# Mutating a nanobody against a bacterial Aha1-like protein

The target was a bacterial protein containing an Activator of Hsp90 ATPase homologue 1/2-like C-terminal domain. Its site spanned β-strands and adjoining loops, with hydrophobic side chains set among polar and charged ones.

Target sequence: MAEHAARHQVCVRHTIGAPAAEVFDAWLDANLLAQWMKTRAFTHATAECDAREGGAFEIVMHAPDGAIHHSGQYLTIDRPHKLVFTWRSPATGQRDSLVTVEFFGHAGSTEVVVTHRQLPGQTYESHIDGWGDVLILLAQLLPH

Starting nanobody: EVQLVESGGGLVQAGGSLRLSCVASGITPLSVFLAWYRQPPGNERDWVATILDDEAFYADSVKGRFTVSRDNAKNTLYLQMNSLEPEDTATYYCWDADYEIWGQGTLVTVSS

The target's strands presented Leu75, Val84, Thr86, Leu98, Arg88 and Arg117, while its loops supplied Glu53, Arg95, Asp96 and Gln118. Numbering is sequential along each chain, following no antibody scheme.

All structures were modeled, so every effect on binding is a prediction rather than a measurement. Each step was compared with the parent, the best design up to that point.

## Step 1: V32I

V32I left predicted binding about the same and was not retained. The larger CDR1 side chain rested against target Gln118, which valine had only grazed, but the closer fit brought no evident benefit.

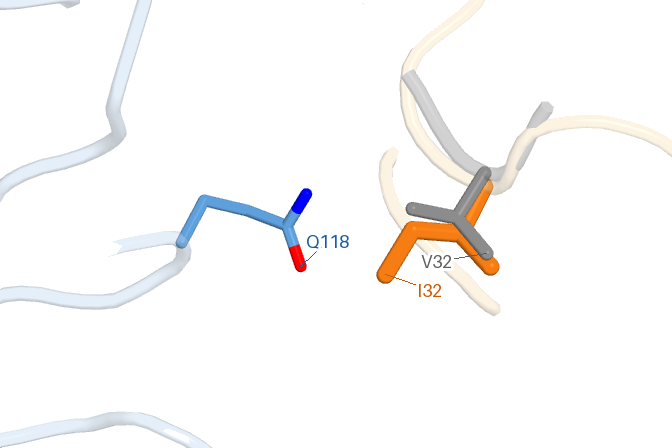
V32I beside target Gln118, with the old side chain gray, the new one orange and the target blue. Only one of the repeated predictions is pictured each time, with dashes for its possible hydrogen bonds; the description keeps to bonds found in a majority of the models.

## Step 2: F33K, F57T and Y58H

Together, F33K, F57T and Y58H were predicted to impair binding severely. Binder Phe33 had lain against target Thr86, Asp96 and Ser97, and binder Phe57 had covered target Leu75, Val84 and Leu98; binder Tyr58 was marginal. The variant could not be placed reliably. Losing two contacting rings was a plausible cause.

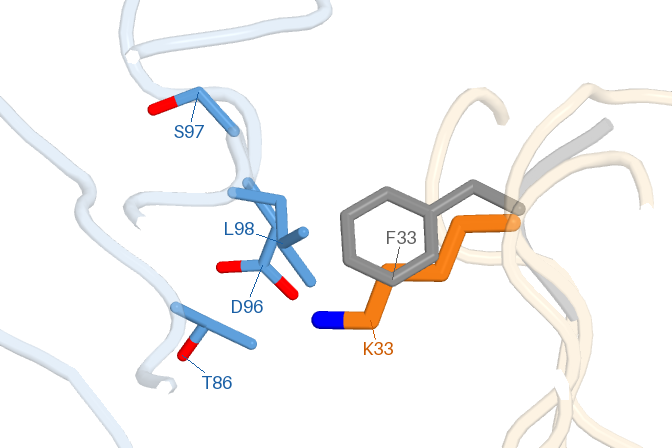
F33K overlaid on the parent's pose, with target Thr86, Asp96, Ser97 and Leu98.

## Step 3: S31F, F33Y and L52I

Predicted binding was much weaker with S31F, F33Y and L52I. Binder Ser31 had no lasting contact, but the other mutations altered the Phe33 ring and the leucine touching target Leu98 and Gln118. Although those two were conservative, no dependable complex emerged, leaving the cause unresolved.

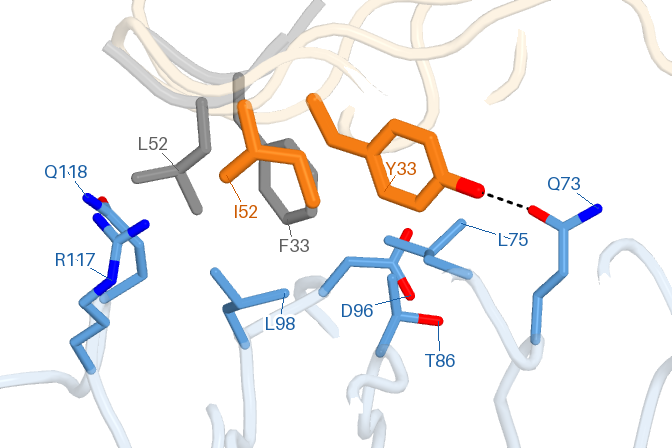
F33Y and L52I near target Thr86, Asp96, Leu98 and Gln118.

## Step 4: F57W

F57W was predicted to improve binding, and the variant became the parent. Tryptophan in CDR2 met the same target residues, Leu75, Val84 and Leu98, and its broader ring probably covered this hydrophobic patch more fully. Elsewhere, binder Asp98 exchanged a backbone hydrogen bond to target Arg95 for a salt bridge.

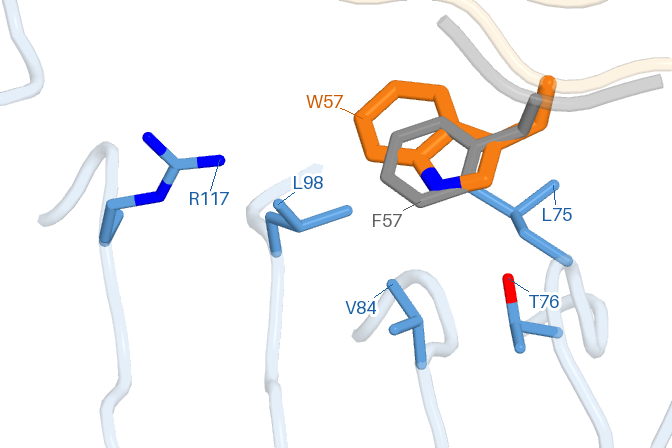
F57W among target Leu75, Thr76, Val84, Leu98 and Arg117.

## Step 5: F33A

F33A was far inferior by the score. The phenyl ring had reached target Thr86, Asp96, Ser97, Leu98 and Gln118, whereas alanine reached only Asp96. A methyl group apparently could not span the strands and loops as the ring had.

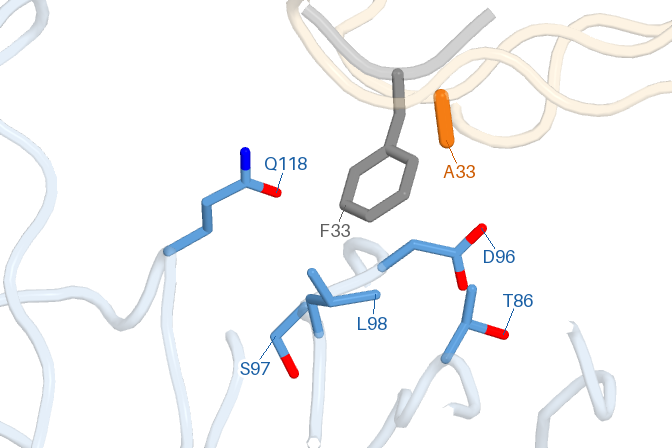
F33A with target Thr86, Asp96, Ser97, Leu98 and Gln118.

## Step 6: W57Q

W57Q made predicted binding much weaker. No reliable arrangement was found, consistent with a flexible, polar amide being a poor substitute for an aromatic ring over target Leu75, Val84 and Leu98.

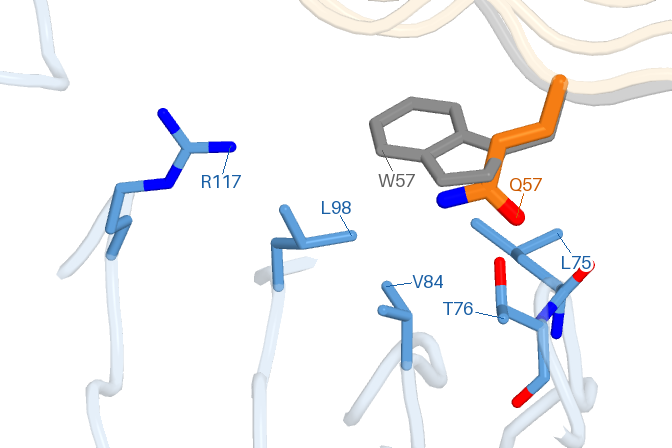
W57Q overlaid on the parent's pose, near target Leu75, Val84 and Leu98.

## Step 7: L52N

L52N was about level by the score, so the parent stood. Leucine had pressed against target Leu98 and Gln118, while asparagine only brushed them, suggesting that the leucine had contributed little.

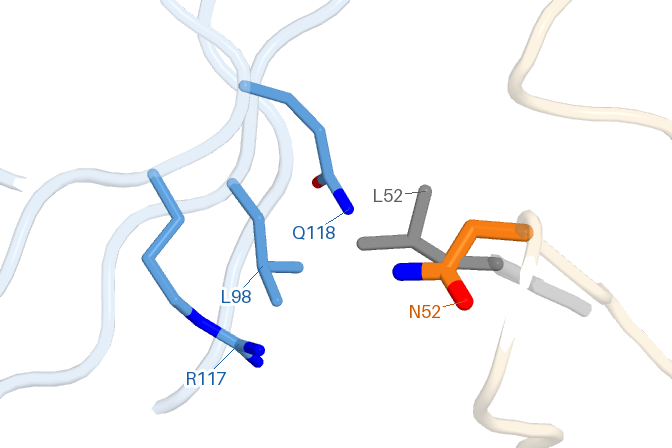
L52N beside target Leu98, Arg117 and Gln118.

## Step 8: V32I, L52F and A97S

Predicted binding was stronger with V32I, L52F and A97S, and all three were carried forward. Binder Ile32 again met target Gln118. Binder Phe52 kept leucine's partners and extended to target Thr86, Asp96 and Ser97. In CDR3, the binder's own Ser97 preserved a backbone hydrogen bond to target Arg88 and added hydrogen bonds to Arg88 and Asp96, which alanine's side chain could not make. Binder Trp57 also gained a hydrogen bond to target Thr76.

Since V32I alone had been neutral, the other mutations were likelier contributors, but this step did not separate them.

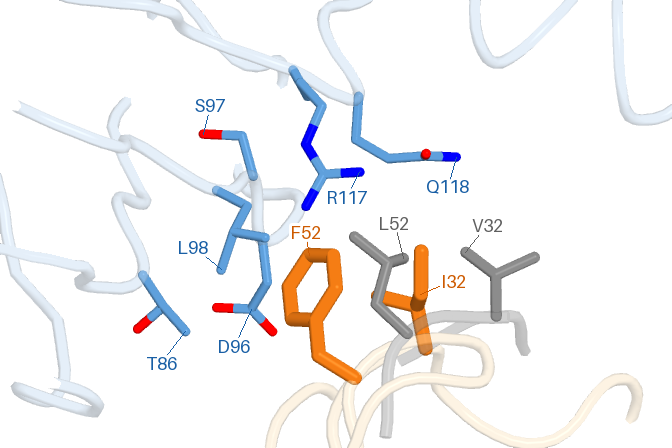
L52F and V32I with target Thr86, Asp96, Ser97, Leu98, Arg117 and Gln118.

## Step 9: T28D and D98E

The variant carrying T28D and D98E was superior by the score and became the parent. Binder position 28 made no persistent contact before or after. Binder Asp98 had formed salt bridges with target Arg88 and Arg95 but lay near the like-charged target Asp96. The longer glutamate lay against Arg95, keeping that bridge alone, and no longer approached Asp96. Reduced repulsion may have helped, although an indirect effect of T28D could not be excluded.

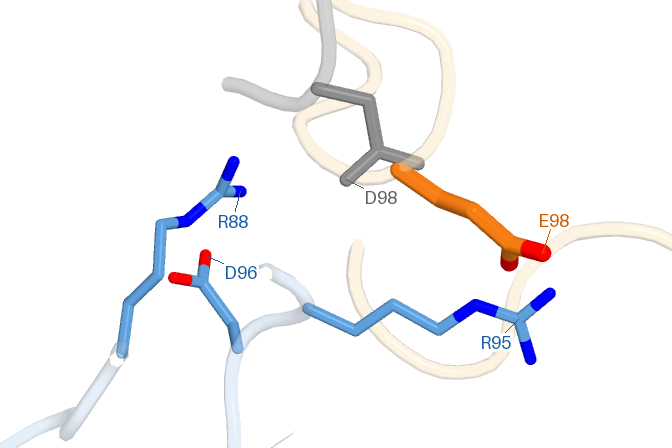
D98E among target Arg88, Arg95 and Asp96.

## Step 10: S97Y

S97Y was predicted to impair binding greatly. Tyrosine touched target Asp96 but lost serine's hydrogen bonds to it and to target Arg88. Binder Ile32 and Phe33 also parted from target Gln118 and Thr86, respectively, suggesting that the bulky ring disturbed the wider fit.

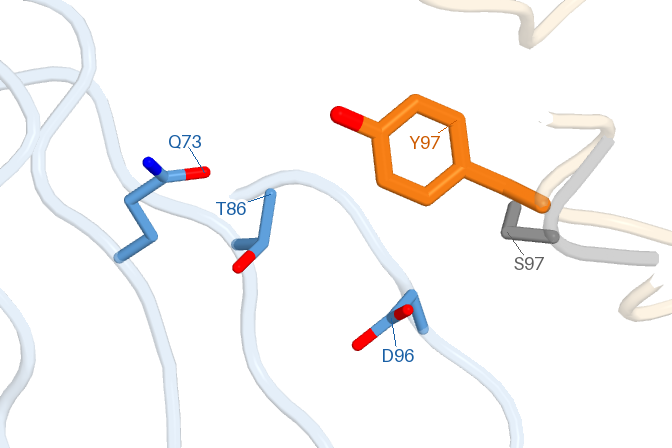
S97Y with the parent overlaid on the new pose, near target Gln73, Thr86 and Asp96.

## Step 11: D28Y, F33V and S97R

With D28Y, F33V and S97R, predicted binding was weaker. Binder Tyr28 made no stable contact, and Val33 retained only target Asp96 of the ring's partners. Binder Arg97 kept the backbone bond to target Arg88 and formed a salt bridge with Asp96, but brought its positive charge close to Arg88. Lost packing and repulsion may have outweighed the new bridge.

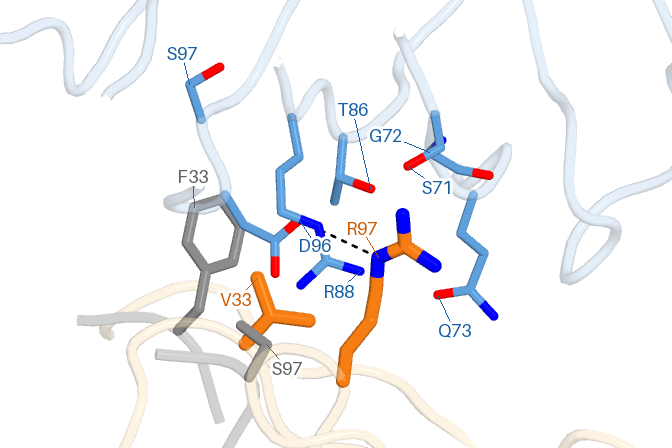
S97R and F33V near target Gly72, Thr86, Arg88 and Asp96.

## Step 12: S31F and S97Y

The pair S31F and S97Y was far inferior by the score. Binder Phe31, like the serine before it, found no consistent partner, and Tyr97 again forfeited the hydrogen bonds to target Arg88 and Asp96. Judging from step 10, S97Y could account for the result.

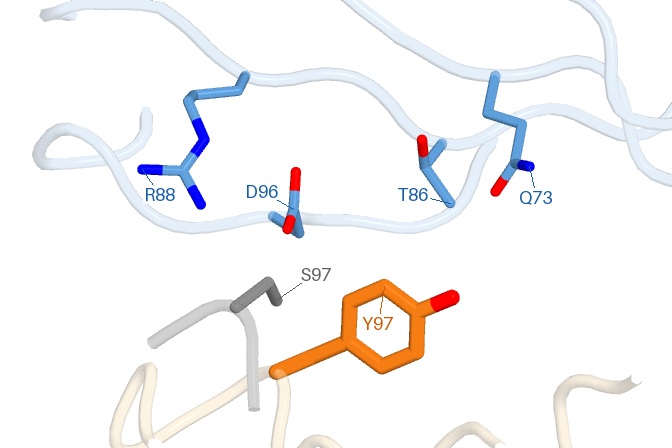
S97Y beside target Gln73, Thr86, Arg88 and Asp96.

## Step 13: L30Q and T50L

L30Q and T50L gave much weaker predicted binding. Neither residue at binder position 30 engaged the target steadily, and both at position 50 touched target Leu75. The contacts did not explain the loss.

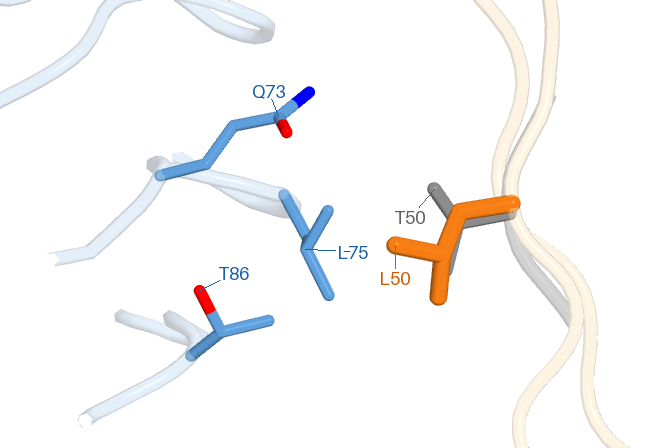
T50L with target Gln73, Leu75 and Thr86.

## Step 14: P29E, F52L and S97A

Combining P29E, F52L and S97A was predicted to impair binding sharply. Binder position 29 remained without a regular partner. Binder Leu52 lacked the contact with target Arg117 that phenylalanine made in this parent, and binder Ala97 lost the hydrogen bonds to target Arg88 and Asp96. Either reversion, or removing a loop-stiffening proline, could have contributed.

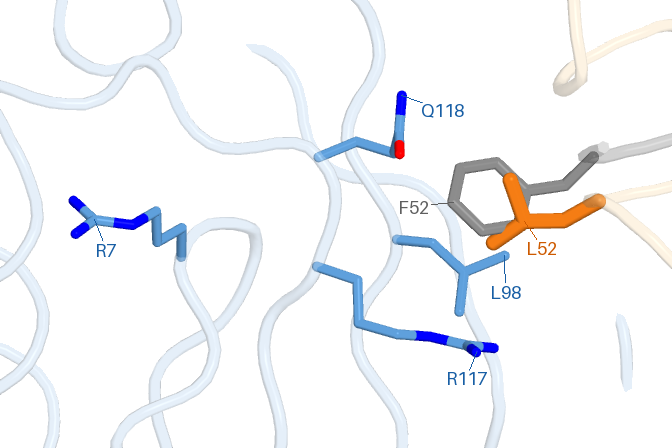
F52L near target Arg7, Leu98, Arg117 and Gln118.

## Step 15: S31P, F52L and W57Y

Predicted binding was far weaker after S31P, F52L and W57Y. The nanobody had no trustworthy placement, so new contacts could not be assigned. Shrinking two side chains that met target Leu98 was one possible cause, and constraining CDR1 with proline was another.

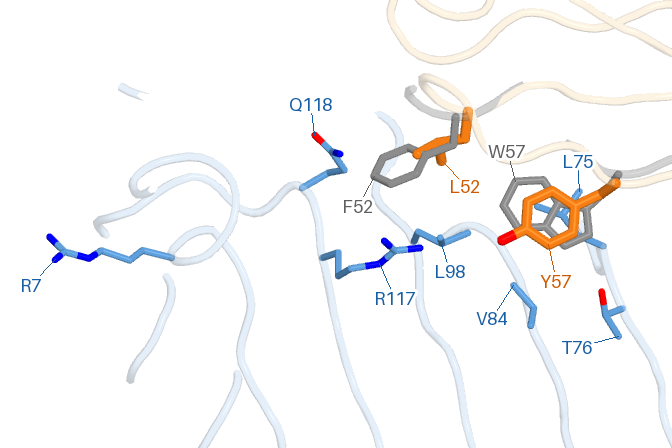
W57Y and F52L near target Leu75, Thr76, Val84, Leu98, Arg117 and Gln118.

## Step 16: F33Y, F52G and Y58W

By the score, the combination of F33Y, F52G and Y58W was greatly inferior. Binder Tyr33 kept most of phenylalanine's contacts and hydrogen-bonded to target Gln118. However, binder Gly52 gave up target Leu98, Arg117 and Gln118, while binder Trp58 had no sustained contact. The salt bridge from binder Lys63 to target Glu53 also disappeared. Removing the ring at position 52 may have mattered, but its effect was not isolated.

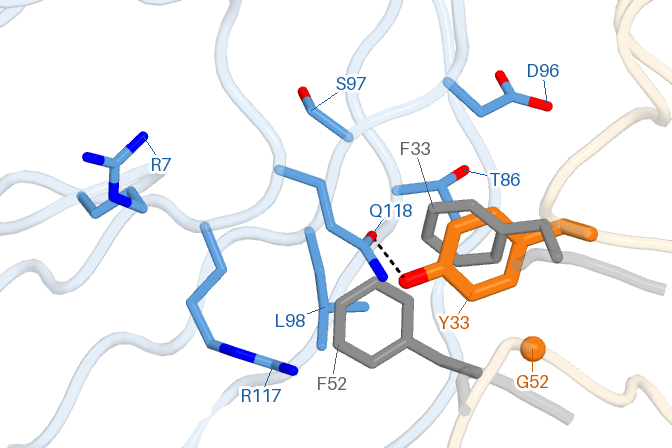
F33Y and F52G near target Thr86, Asp96, Leu98, Arg117 and Gln118.

## Step 17: S97A

S97A alone was predicted to impair binding severely. Alanine kept the backbone bond to target Arg88 but lost the hydrogen bond to target Asp96, and packing shifted around binder Phe33, Trp47 and Phe52. Because only a hydroxyl had been removed, this was the clearest evidence that its bond to Asp96 mattered.

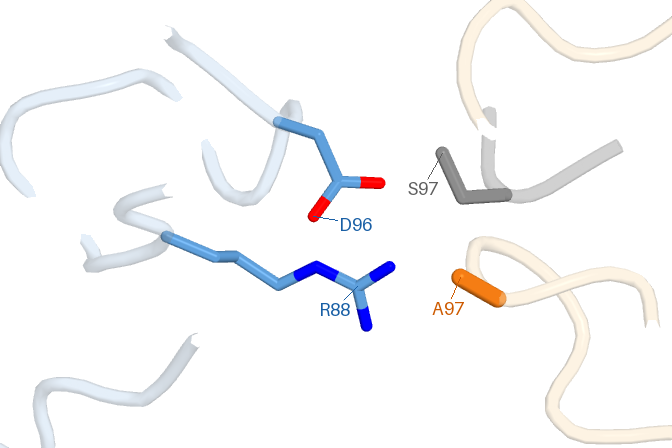
S97A beside target Arg88 and Asp96.

## The resulting design

The best design was that of step 9, carrying T28D, V32I, L52F, F57W, A97S and D98E. Its interface was modeled with confidence, and its predicted binding was much stronger than that of the starting nanobody.

Final sequence: EVQLVESGGGLVQAGGSLRLSCVASGIDPLSIFLAWYRQPPGNERDWVATIFDDEAWYADSVKGRFTVSRDNAKNTLYLQMNSLEPEDTATYYCWDSEYEIWGQGTLVTVSS

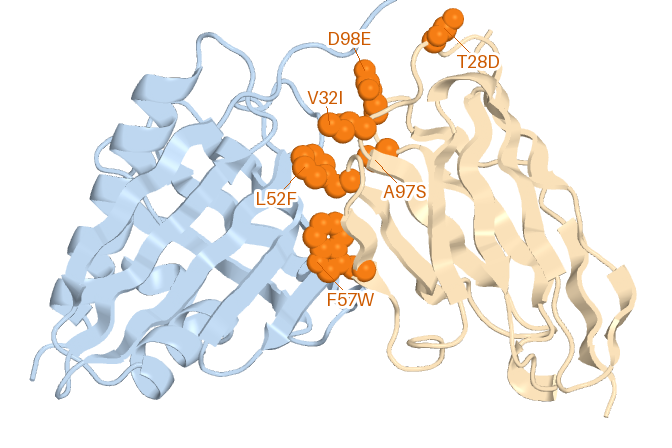
The final complex, with the target pale blue, the binder pale orange and the mutated side chains as orange spheres.

## What the target wants from a binder

The predictions favored aromatic side chains across the target's strands. Binder Trp57 suited target Leu75, Val84 and Leu98, and binder Phe33 covered target Thr86 and Asp96 through Leu98. Binder Phe52 extended this surface toward target Arg117 and Gln118, though its benefit was never isolated. At binder position 97, the preference was for serine, small and able to hydrogen-bond to target Asp96 while its backbone engaged Arg88.

Complementary charges accompanied this core: binder Glu55, Glu98, Glu100 and Lys63 paired with target Arg117, Arg95, Arg88 and Glu53, respectively. Binder Trp47 and Thr50 lay against target Leu75. None of these positions was tested alone.

The predictions argued against alanine at binder position 33, glutamine at 57, and alanine or tyrosine at 97. More broadly, they favored keeping the large rings in place and the polar partners of CDR3 satisfied.